Substitutions in an antibody against a ParB-like nuclease domain

The target is the ParB-like nuclease domain-containing protein of Thermoactinomyces sp. DSM 45892: MSTKSVVMIELDRIQIPYELAESKPREEKLERIRQHIQKSGELDEYIVVHQESLTLVDGYIRYLVARELGFTFVPVRWGNLREFGLYR

The starting antibody Fv, with heavy (HC) and light (LC) chains each numbered sequentially, is: VH: EVQLQESGPGLVQPSQSLSITCTVSGFDLSYAFIHWVRQSPGKGLEWLGVIVMGDDTDYNAAFISRLSISKDNSKSQVFFKMNSLQTNDTAIYFCVRQTFPPIIVLYWGQGTLVTVSA VL: DVLMTQTPLSLPVSLGDQASISCRSSQTVIKSKGNYYLEWYLQKPGQSPKLLIYKASNRESGVPDRFSGSGSGTDFTLKISRVEAADLGVYYCFQINNLSLTFGGGTKLEIK

Modelled complex:
Amino acid sequence: MSTKSVVMIELDRIQIPYELAESKPREEKLERIRQHIQKSGELDEYIVVHQESLTLVDGYIRYLVARELGFTFVPVRWGNLREFGLYR
Amino acid sequence: EVQLQESGPGLVQPSQSLSITCTVSGFDLSYAFIHWVRQSPGKGLEWLGVIVMGDDTDYNAAFISRLSISKDNSKSQVFFKMNSLQTNDTAIYFCVRQTFPPIIVLYWGQGTLVTVSA
Amino acid sequence: DVLMTQTPLSLPVSLGDQASISCRSSQTVIKSKGNYYLEWYLQKPGQSPKLLIYKASNRESGVPDRFSGSGSGTDFTLKISRVEAADLGVYYCFQINNLSLTFGGGTKLEIK
């Protein structure tokens, strides 16, 4: 049982809540994050995932951009579903 | 261009502490994963620990009681401290930057030799 | 903990020989989308390790095609079809396990 605060997870294992999957993130935020990752090769914040269900808690825009850019594994932080907003 | 350079004491006496500074350039340390790895004649390459975004750390269980990794993003420096050195801690110590997939690439410093001798 | 065992530890060759290096992991190497995330590095004397092979069988840019990687599950092989002087050094297999880096014990490729 992992007690680590950060772990590498295959991007395809992350479960996307229905509400997020139906949302339309703003293109401005997508482009800002895309430019950061393209320039640096790195995420600027962790994607936050609920440990037991592998459900995305935070960082949906970073998730979308990482998928677009071909990432297979990403660093994630464990989080509680009630502690984080869905649109970061 | 990505660069990492270790600066250490060279010679350390048994039971003393080791401090090594890794100075980096060509990338933003605040987002980076920086590992410490040592290389010795008897054991080859040994992973010691890592510092990641937000100063979170993870350590090899064999070293966790005597190892501390920290950083100063504004100075582009990572700090390695290991206590209670013995002669079998003689090794070349590297700081290593890890990139994210789709290809995991390791960028190595040149290494700094640390000799533990009375 | 995951252990990786390389064989042989020392591999003396003549220039032009074929060389074969084995790496065995105590646990199945992480696989994603059909790819095993196992890498091979060459460390020449006085230098840091340099990437040769990623995802078990893909050559890094600039690596000659006489290097080939293969394997699956727990067993992986690096082959060099015709050894040149520039190939001498210590070869390491490598995998990442969560946040940790795991290296094989190394194989020294050297002239007889």

Every structure and every effect on binding described here comes from computation, not experiment.

Problem: The template, meaning the best design so far, is the starting antibody, where HC Ala32 makes a backbone hydrogen bond to target Glu42. Is the HC Ala32Arg variant predicted to bind worse?

Solution: Yes, worse. The variant cannot be placed reliably on the target. Arginine might seem a natural partner for glutamate, but the original bond uses the backbone, and there may be little room for a long side chain.

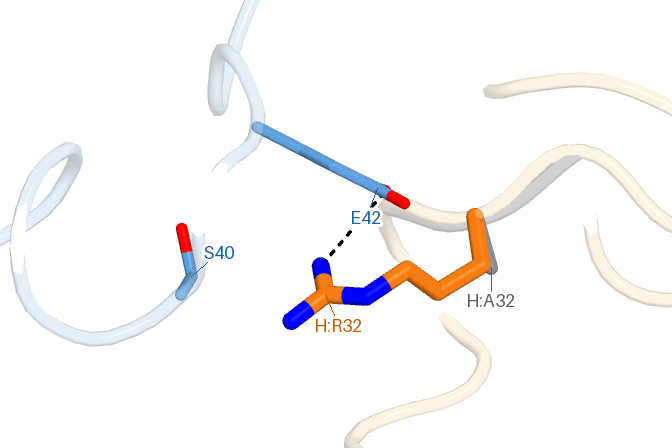
HC Ala32Arg near target Ser40 and Glu42, with the old side chain gray, the new one orange and the target blue. The close-ups each come from a single predicted structure, whose polar contacts are dashed; only those that persist from model to model count as bonds in the text.

Problem: Besides that HC Ala32 bond, HC Val52 grazes target Val6 and Tyr46, and HC Asp58 forms a salt bridge with target Lys4. Do HC Ala32Tyr, Val52Ile and Asp58Glu reduce predicted binding?

Solution: Yes, the binder looks less effective, and its position is uncertain. Bulk at HC 32 is again a suspect, though the substitutions cannot be separated.

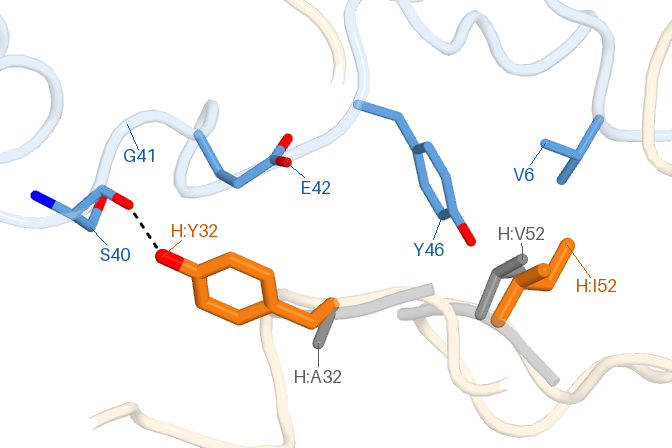
HC Ala32Tyr and Val52Ile with target Val6, Glu42 and Tyr46.

Problem: LC Asn98 rests against target Val7 and hydrogen-bonds to the backbone of target Met8. After LC Asn98Asp, how well should the antibody bind?

Solution: Probably less well, and no dependable complex emerges. Aspartate keeps the shape but adds charge and cannot donate a hydrogen bond, suggesting that the neutral amide matters.

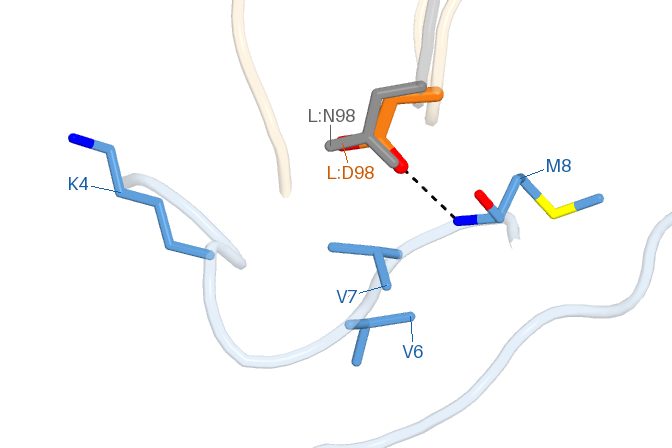
LC Asn98Asp beside target Val7 and Met8.

Problem: If we instead introduce LC Asn98Trp at that contact with target Val7 and Met8, should we expect improvement?

Solution: No, expect a decline. The new contacts are unresolved, but a large ring is probably a poor stand-in for a small amide against the target's strand.

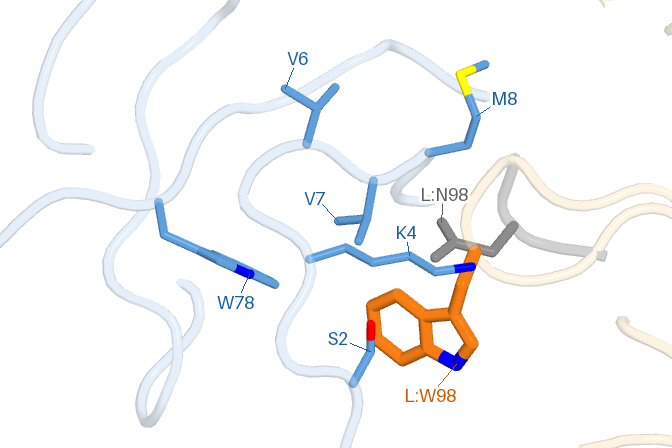
LC Asn98Trp near target Val7, Met8 and Trp78.

Problem: HC Phe33 lies against target Tyr46 and Pro75. HC Val52 brushes target Val6 and Tyr46, and HC Pro101 brushes target Phe71 and Thr72. Is a variant with HC Phe33Leu, Val52Glu and Pro101Thr predicted to be worse?

Solution: Yes, worse, with no trustworthy binding geometry. Placing a charge beside nonpolar groups at HC 52 is one possible cost.

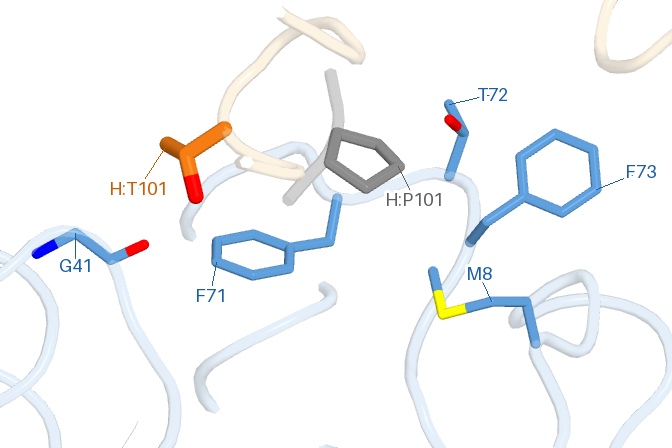
HC Pro101Thr, overlaid on the template's pose, near target Phe71 and Thr72.

Problem: HC Tyr31 packs against target His36, Glu42 and Asp44, and LC Leu99 against target Val6. Do HC Tyr31Arg and LC Leu99Phe render the modelled binder less effective?

Solution: Yes, less effective. How it sits is unclear. Arginine's charge may not repay the loss of tyrosine's flat ring, or phenylalanine may fit poorly.

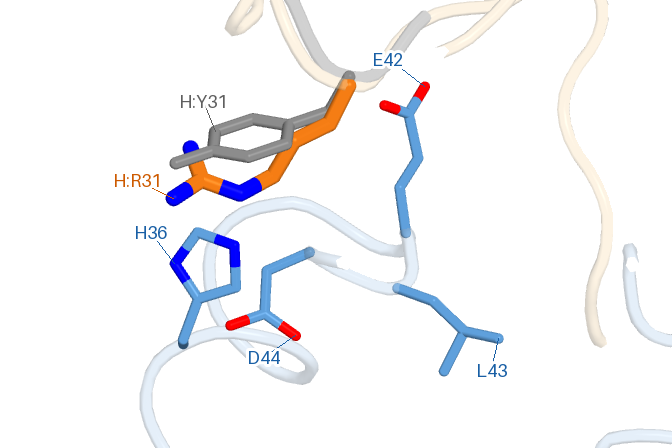
HC Tyr31Arg among target His36, Glu42 and Asp44.

Problem: HC Val52, LC Asn98 and LC Leu99 all meet the target strand running from Val6 to Met8. After HC Val52Ala with LC Asn98Phe and Leu99Ala, how good is predicted binding?

Solution: Probably poorer than before, and the model settles on no clear arrangement. The alanines offer less nonpolar surface, and phenylalanine cannot make the amide's hydrogen bond.

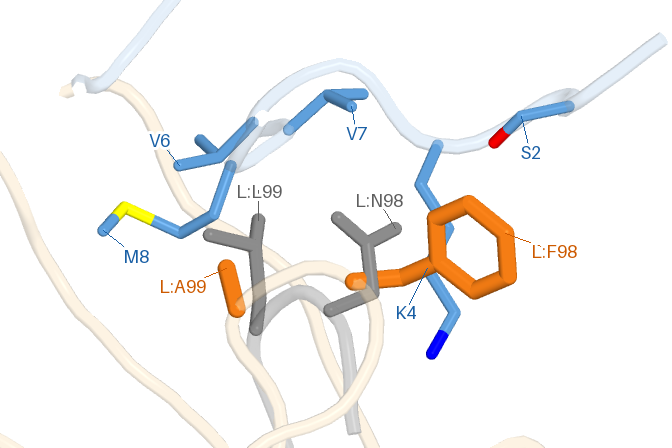
LC Asn98Phe and Leu99Ala along target Val6, Val7 and Met8.

Problem: Should we expect improvement from HC Val52Ser with LC Asn98Arg and Leu99Ile, along that same strand?

Solution: No, expect a decline. Without a reliable structure the cause stays open, though losing LC Asn98 has already proved costly alone.

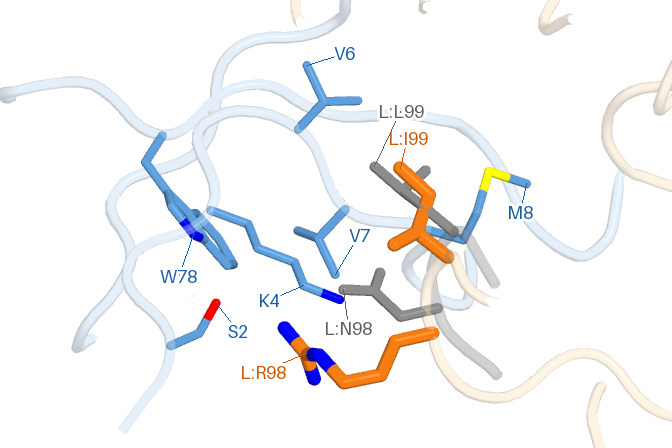
LC Asn98Arg and Leu99Ile, overlaid on the template's pose, by target Val6, Val7 and Met8.

Problem: HC Met53 contacts target Glu45 and Tyr46, with a backbone hydrogen bond to the latter. HC Phe100 meets target Glu42, Phe71 and Pro75, while HC Pro102 skims target Gly70 and Thr72. Is a variant with HC Met53Val, Phe100Met and Pro102Leu computed to be worse?

Solution: Yes, worse, and its placement is doubtful. Shortening one packing side chain and removing another's ring may both loosen the fit.

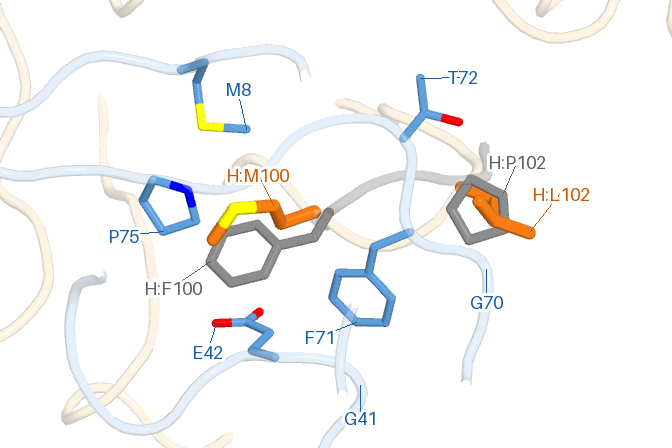
HC Phe100Met and Pro102Leu near target Phe71, Thr72 and Pro75.

Problem: LC Lys33 forms a salt bridge with target Asp12, while HC Val52 and LC Asn98 touch the target's Val6 to Met8 strand. Do HC Val52Asn, LC Lys33Asn and LC Asn98Ile weaken predicted binding?

Solution: Yes, the binder appears less effective. No convincing complex results, perhaps because this step removes both a charge partner and the amide.

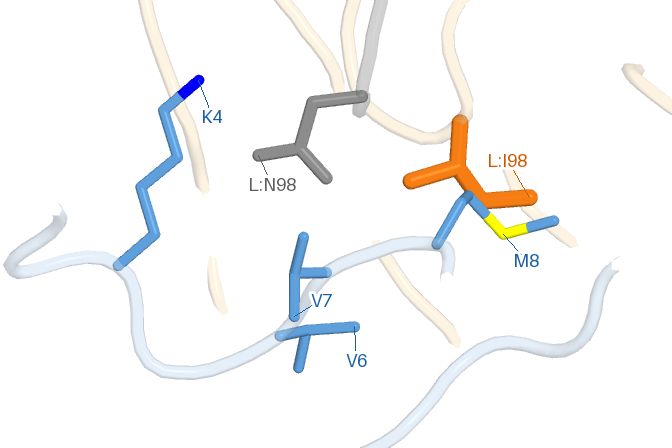
LC Asn98Ile, overlaid on the template's pose, beside target Val7 and Met8.

Problem: LC Leu99 sits against target Val6. After LC Leu99Met alone, how well is the antibody expected to bind?

Solution: Probably less well, with its orientation undetermined. Both residues are nonpolar, so leucine's particular branched shape may be what counts.

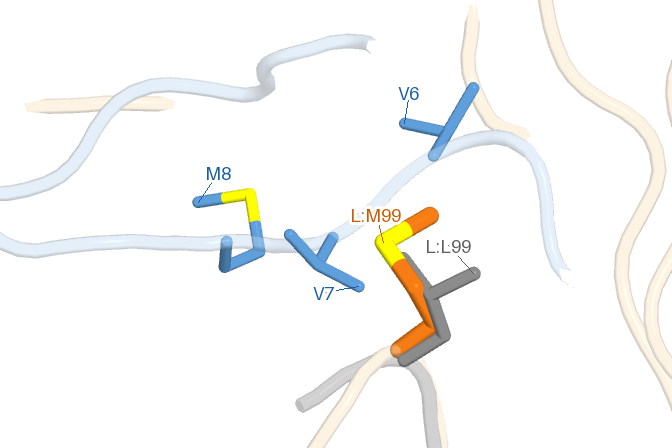
LC Leu99Met near target Val6 and Met8.

Problem: HC Phe33 contacts target Tyr46 and Pro75. If we introduce HC Phe33His, should we expect improvement?

Solution: No, expect a decline. The docking is uncertain, but in this template a smaller, more polar ring may give up needed packing.

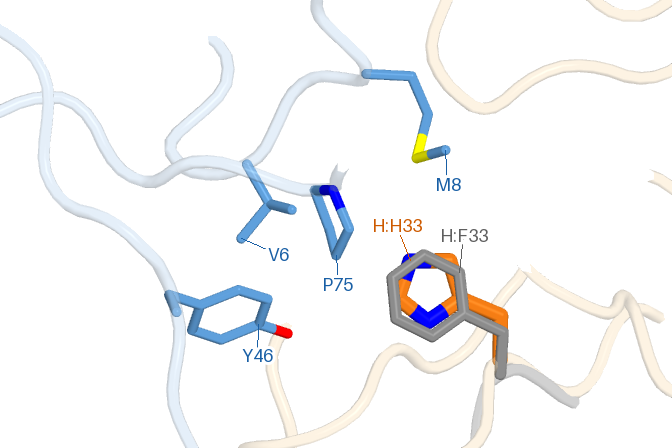
HC Phe33His, overlaid on the template's pose, near target Tyr46 and Pro75.

Problem: HC Phe33 and Met53 both lean on target Tyr46. Is a variant with HC Phe33Tyr and Met53Phe predicted to be worse?

Solution: Yes, worse. Crowding around target Tyr46 is plausible, but no firm structure confirms it. The template is still the starting antibody.

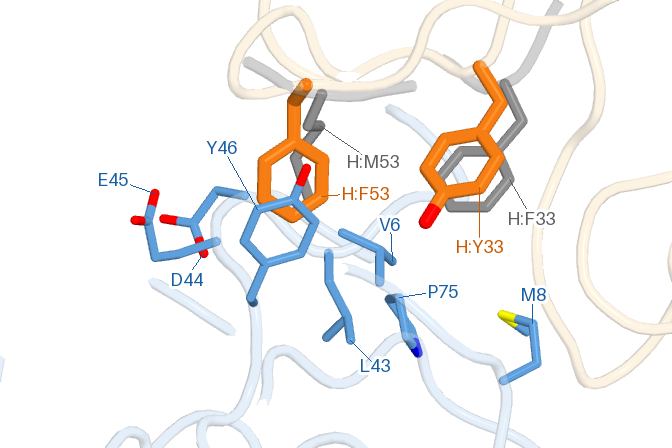
HC Met53Phe and Phe33Tyr around target Glu45, Tyr46 and Pro75.

Problem: HC Val52 only grazes target Val6 and Tyr46, and LC Lys31 has no lasting target contact. Do HC Val52Ile and LC Lys31Asp render the modelled binder less effective?

Solution: No, far more effective, and this becomes the template. HC Ile52 now packs against both target residues, and HC Asp56 gains a hydrogen bond to target Tyr46. LC Asp31 meets target Phe73, despite lying near the like charge of target Glu10. Its loop shifts contacts: LC Val29 reaches target Phe73, LC Ile30 and Ser32 leave it, and LC Ser32 gains a backbone hydrogen bond to target Glu10.

Isoleucine's extra carbon probably fills a gap, and the loop may be better seated. Neither substitution earns sole credit, and HC Val52Ile also appeared in an earlier variant that fared worse.

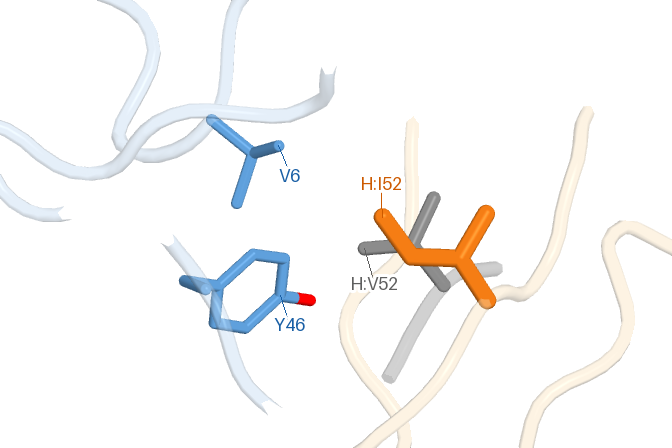
HC Val52Ile with target Val6 and Tyr46.

Problem: In this template, HC Arg97 forms a salt bridge with target Glu42 and hydrogen-bonds to the backbone of target Ser40. HC Pro101 contacts target Phe71, and LC Tyr37 hydrogen-bonds to target Thr72 and lies against target Phe73. After HC Arg97Glu, HC Pro101Met and LC Tyr37Asn, how good is predicted binding?

Solution: Probably far poorer, so the template stays. HC Glu97 faces a like charge in target Glu42, LC Asn37 scarcely reaches target Phe73, and LC Val29 loses that ring. HC Met101 spreads across target Gln38, Leu69 and Phe71, but repulsion and lost anchors likely outweigh this.

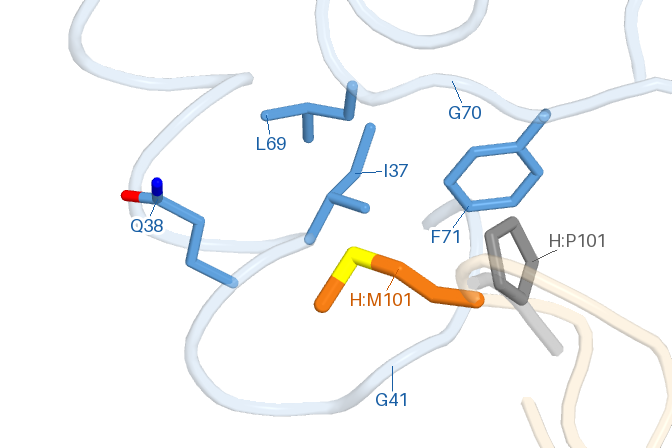
HC Pro101Met near target Gln38, Leu69 and Phe71.

Problem: HC Gly54 makes no consistent contact with the target. If we introduce HC Gly54Lys, should we expect improvement?

Solution: Yes, improvement is expected, and the substitution joins the template. HC Lys54 forms a salt bridge with target Glu45 and packs against target Tyr46. Lysine seems doubly suited here, with a positive tip for the acid and a hydrocarbon stem for the ring.

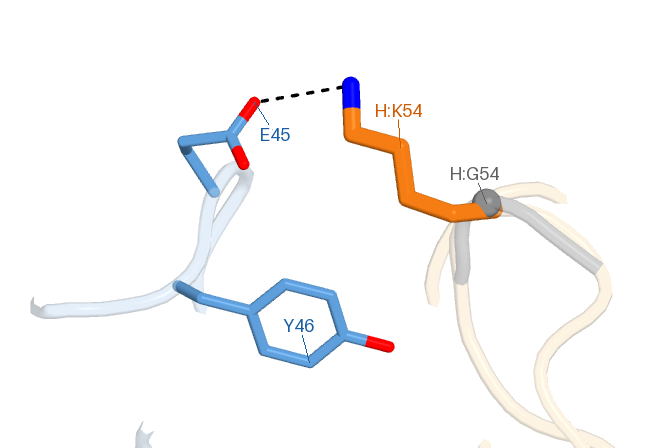
HC Gly54Lys with target Glu45 and Tyr46.

Problem: HC Phe33 now contacts target Met8 and Pro75, HC Pro101 contacts target Phe71, and LC Ser32 hydrogen-bonds to target Glu10 and Asp12. Is a variant with HC Phe33His, HC Pro101Tyr and LC Ser32Thr predicted to be worse?

Solution: No, it is better, and all three enter the template. HC Tyr101 covers target Leu69 as well as Phe71. LC Thr32 loses target Asp12 but keeps its bonds to target Glu10 and packs against it. HC His33 retains only target Met8, while HC Met53 picks up target Pro75, and HC Phe100 and Ile104 reach target Phe73. HC Ile52 and Asp56 leave target Val6, and HC Asp56 loses a salt bridge to target Arg77.

Broader nonpolar packing may explain the gain. HC Phe33His was unfavorable alone in the starting antibody, so it may depend on its new surroundings or simply be carried by the other substitutions.

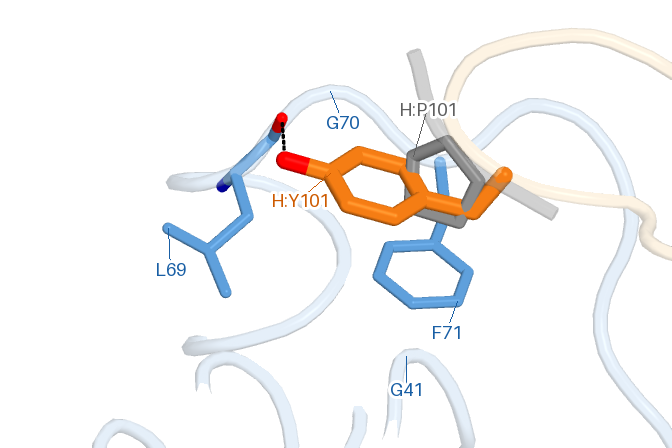
HC Pro101Tyr beside target Leu69 and Phe71.

Problem: HC Tyr31 packs against target His36, Glu42 and Asp44, and HC Tyr101 against target Leu69 and Phe71. Do HC Tyr31Lys and Tyr101Ile reduce predicted binding?

Solution: Yes, the binder is far less effective, and neither is kept. HC Lys31 loses target His36 and forms no salt bridge with either acid. HC Ile101 keeps target Phe71 but trades Leu69 for Gly41. HC Met53 swaps target Pro75 for Leu43, HC Asp56 gains packing on target Tyr46, and HC Phe100 and Ile104 lose target Phe73. One or both tyrosine rings probably help seat the heavy chain.

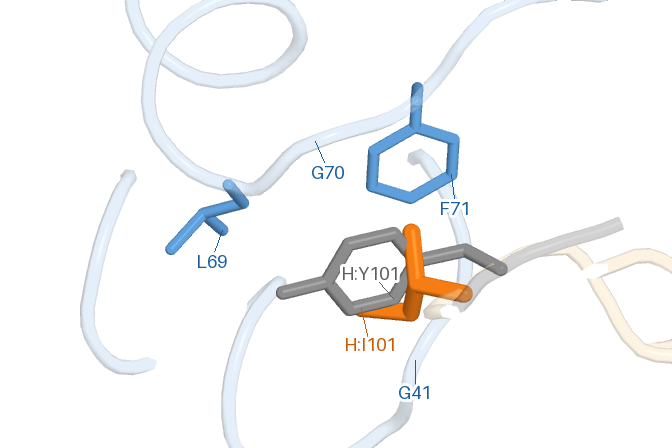
HC Tyr101Ile near target Gly41, Leu69 and Phe71.

The best design overall carries HC Phe33His, Val52Ile, Gly54Lys and Pro101Tyr with LC Lys31Asp and Ser32Thr. It is predicted to bind far better than the start, with a confidently modelled interface: VH: EVQLQESGPGLVQPSQSLSITCTVSGFDLSYAHIHWVRQSPGKGLEWLGVIIMKDDTDYNAAFISRLSISKDNSKSQVFFKMNSLQTNDTAIYFCVRQTFYPIIVLYWGQGTLVTVSA VL: DVLMTQTPLSLPVSLGDQASISCRSSQTVIDTKGNYYLEWYLQKPGQSPKLLIYKASNRESGVPDRFSGSGSGTDFTLKISRVEAADLGVYYCFQINNLSLTFGGGTKLEIK

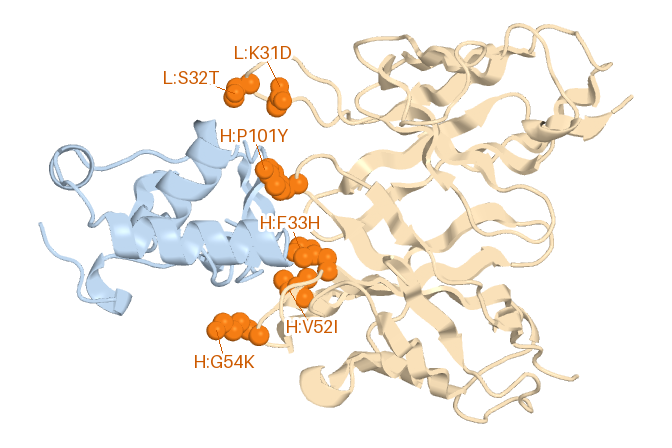
The final complex, with the target pale blue, the antibody pale orange and the substituted side chains as orange spheres.

The predictions favor nonpolar packing bordered by matched charges. Around target Tyr46 they favor isoleucine at HC 52 and methionine at HC 53. Target Phe73 gathers HC Phe100, HC Ile104 and LC Tyr37, while tyrosines at HC 101 and HC 31 cover target Leu69 and Phe71, and target His36, respectively. Positive side chains at HC 54 and HC 97 suit target Glu45 and Glu42, and HC Asp58 pairs with target Lys4. The target strand from Val6 to Glu10 is best met by leucine at LC 99, asparagine at LC 98 and a small hydroxyl side chain at LC 32.

The predictions argue against bulk at HC 32, against replacing LC Asn98 or Leu99 even conservatively and, from combined substitutions only, against an acid at HC 97 or trading the HC Tyr31 ring for a positive charge.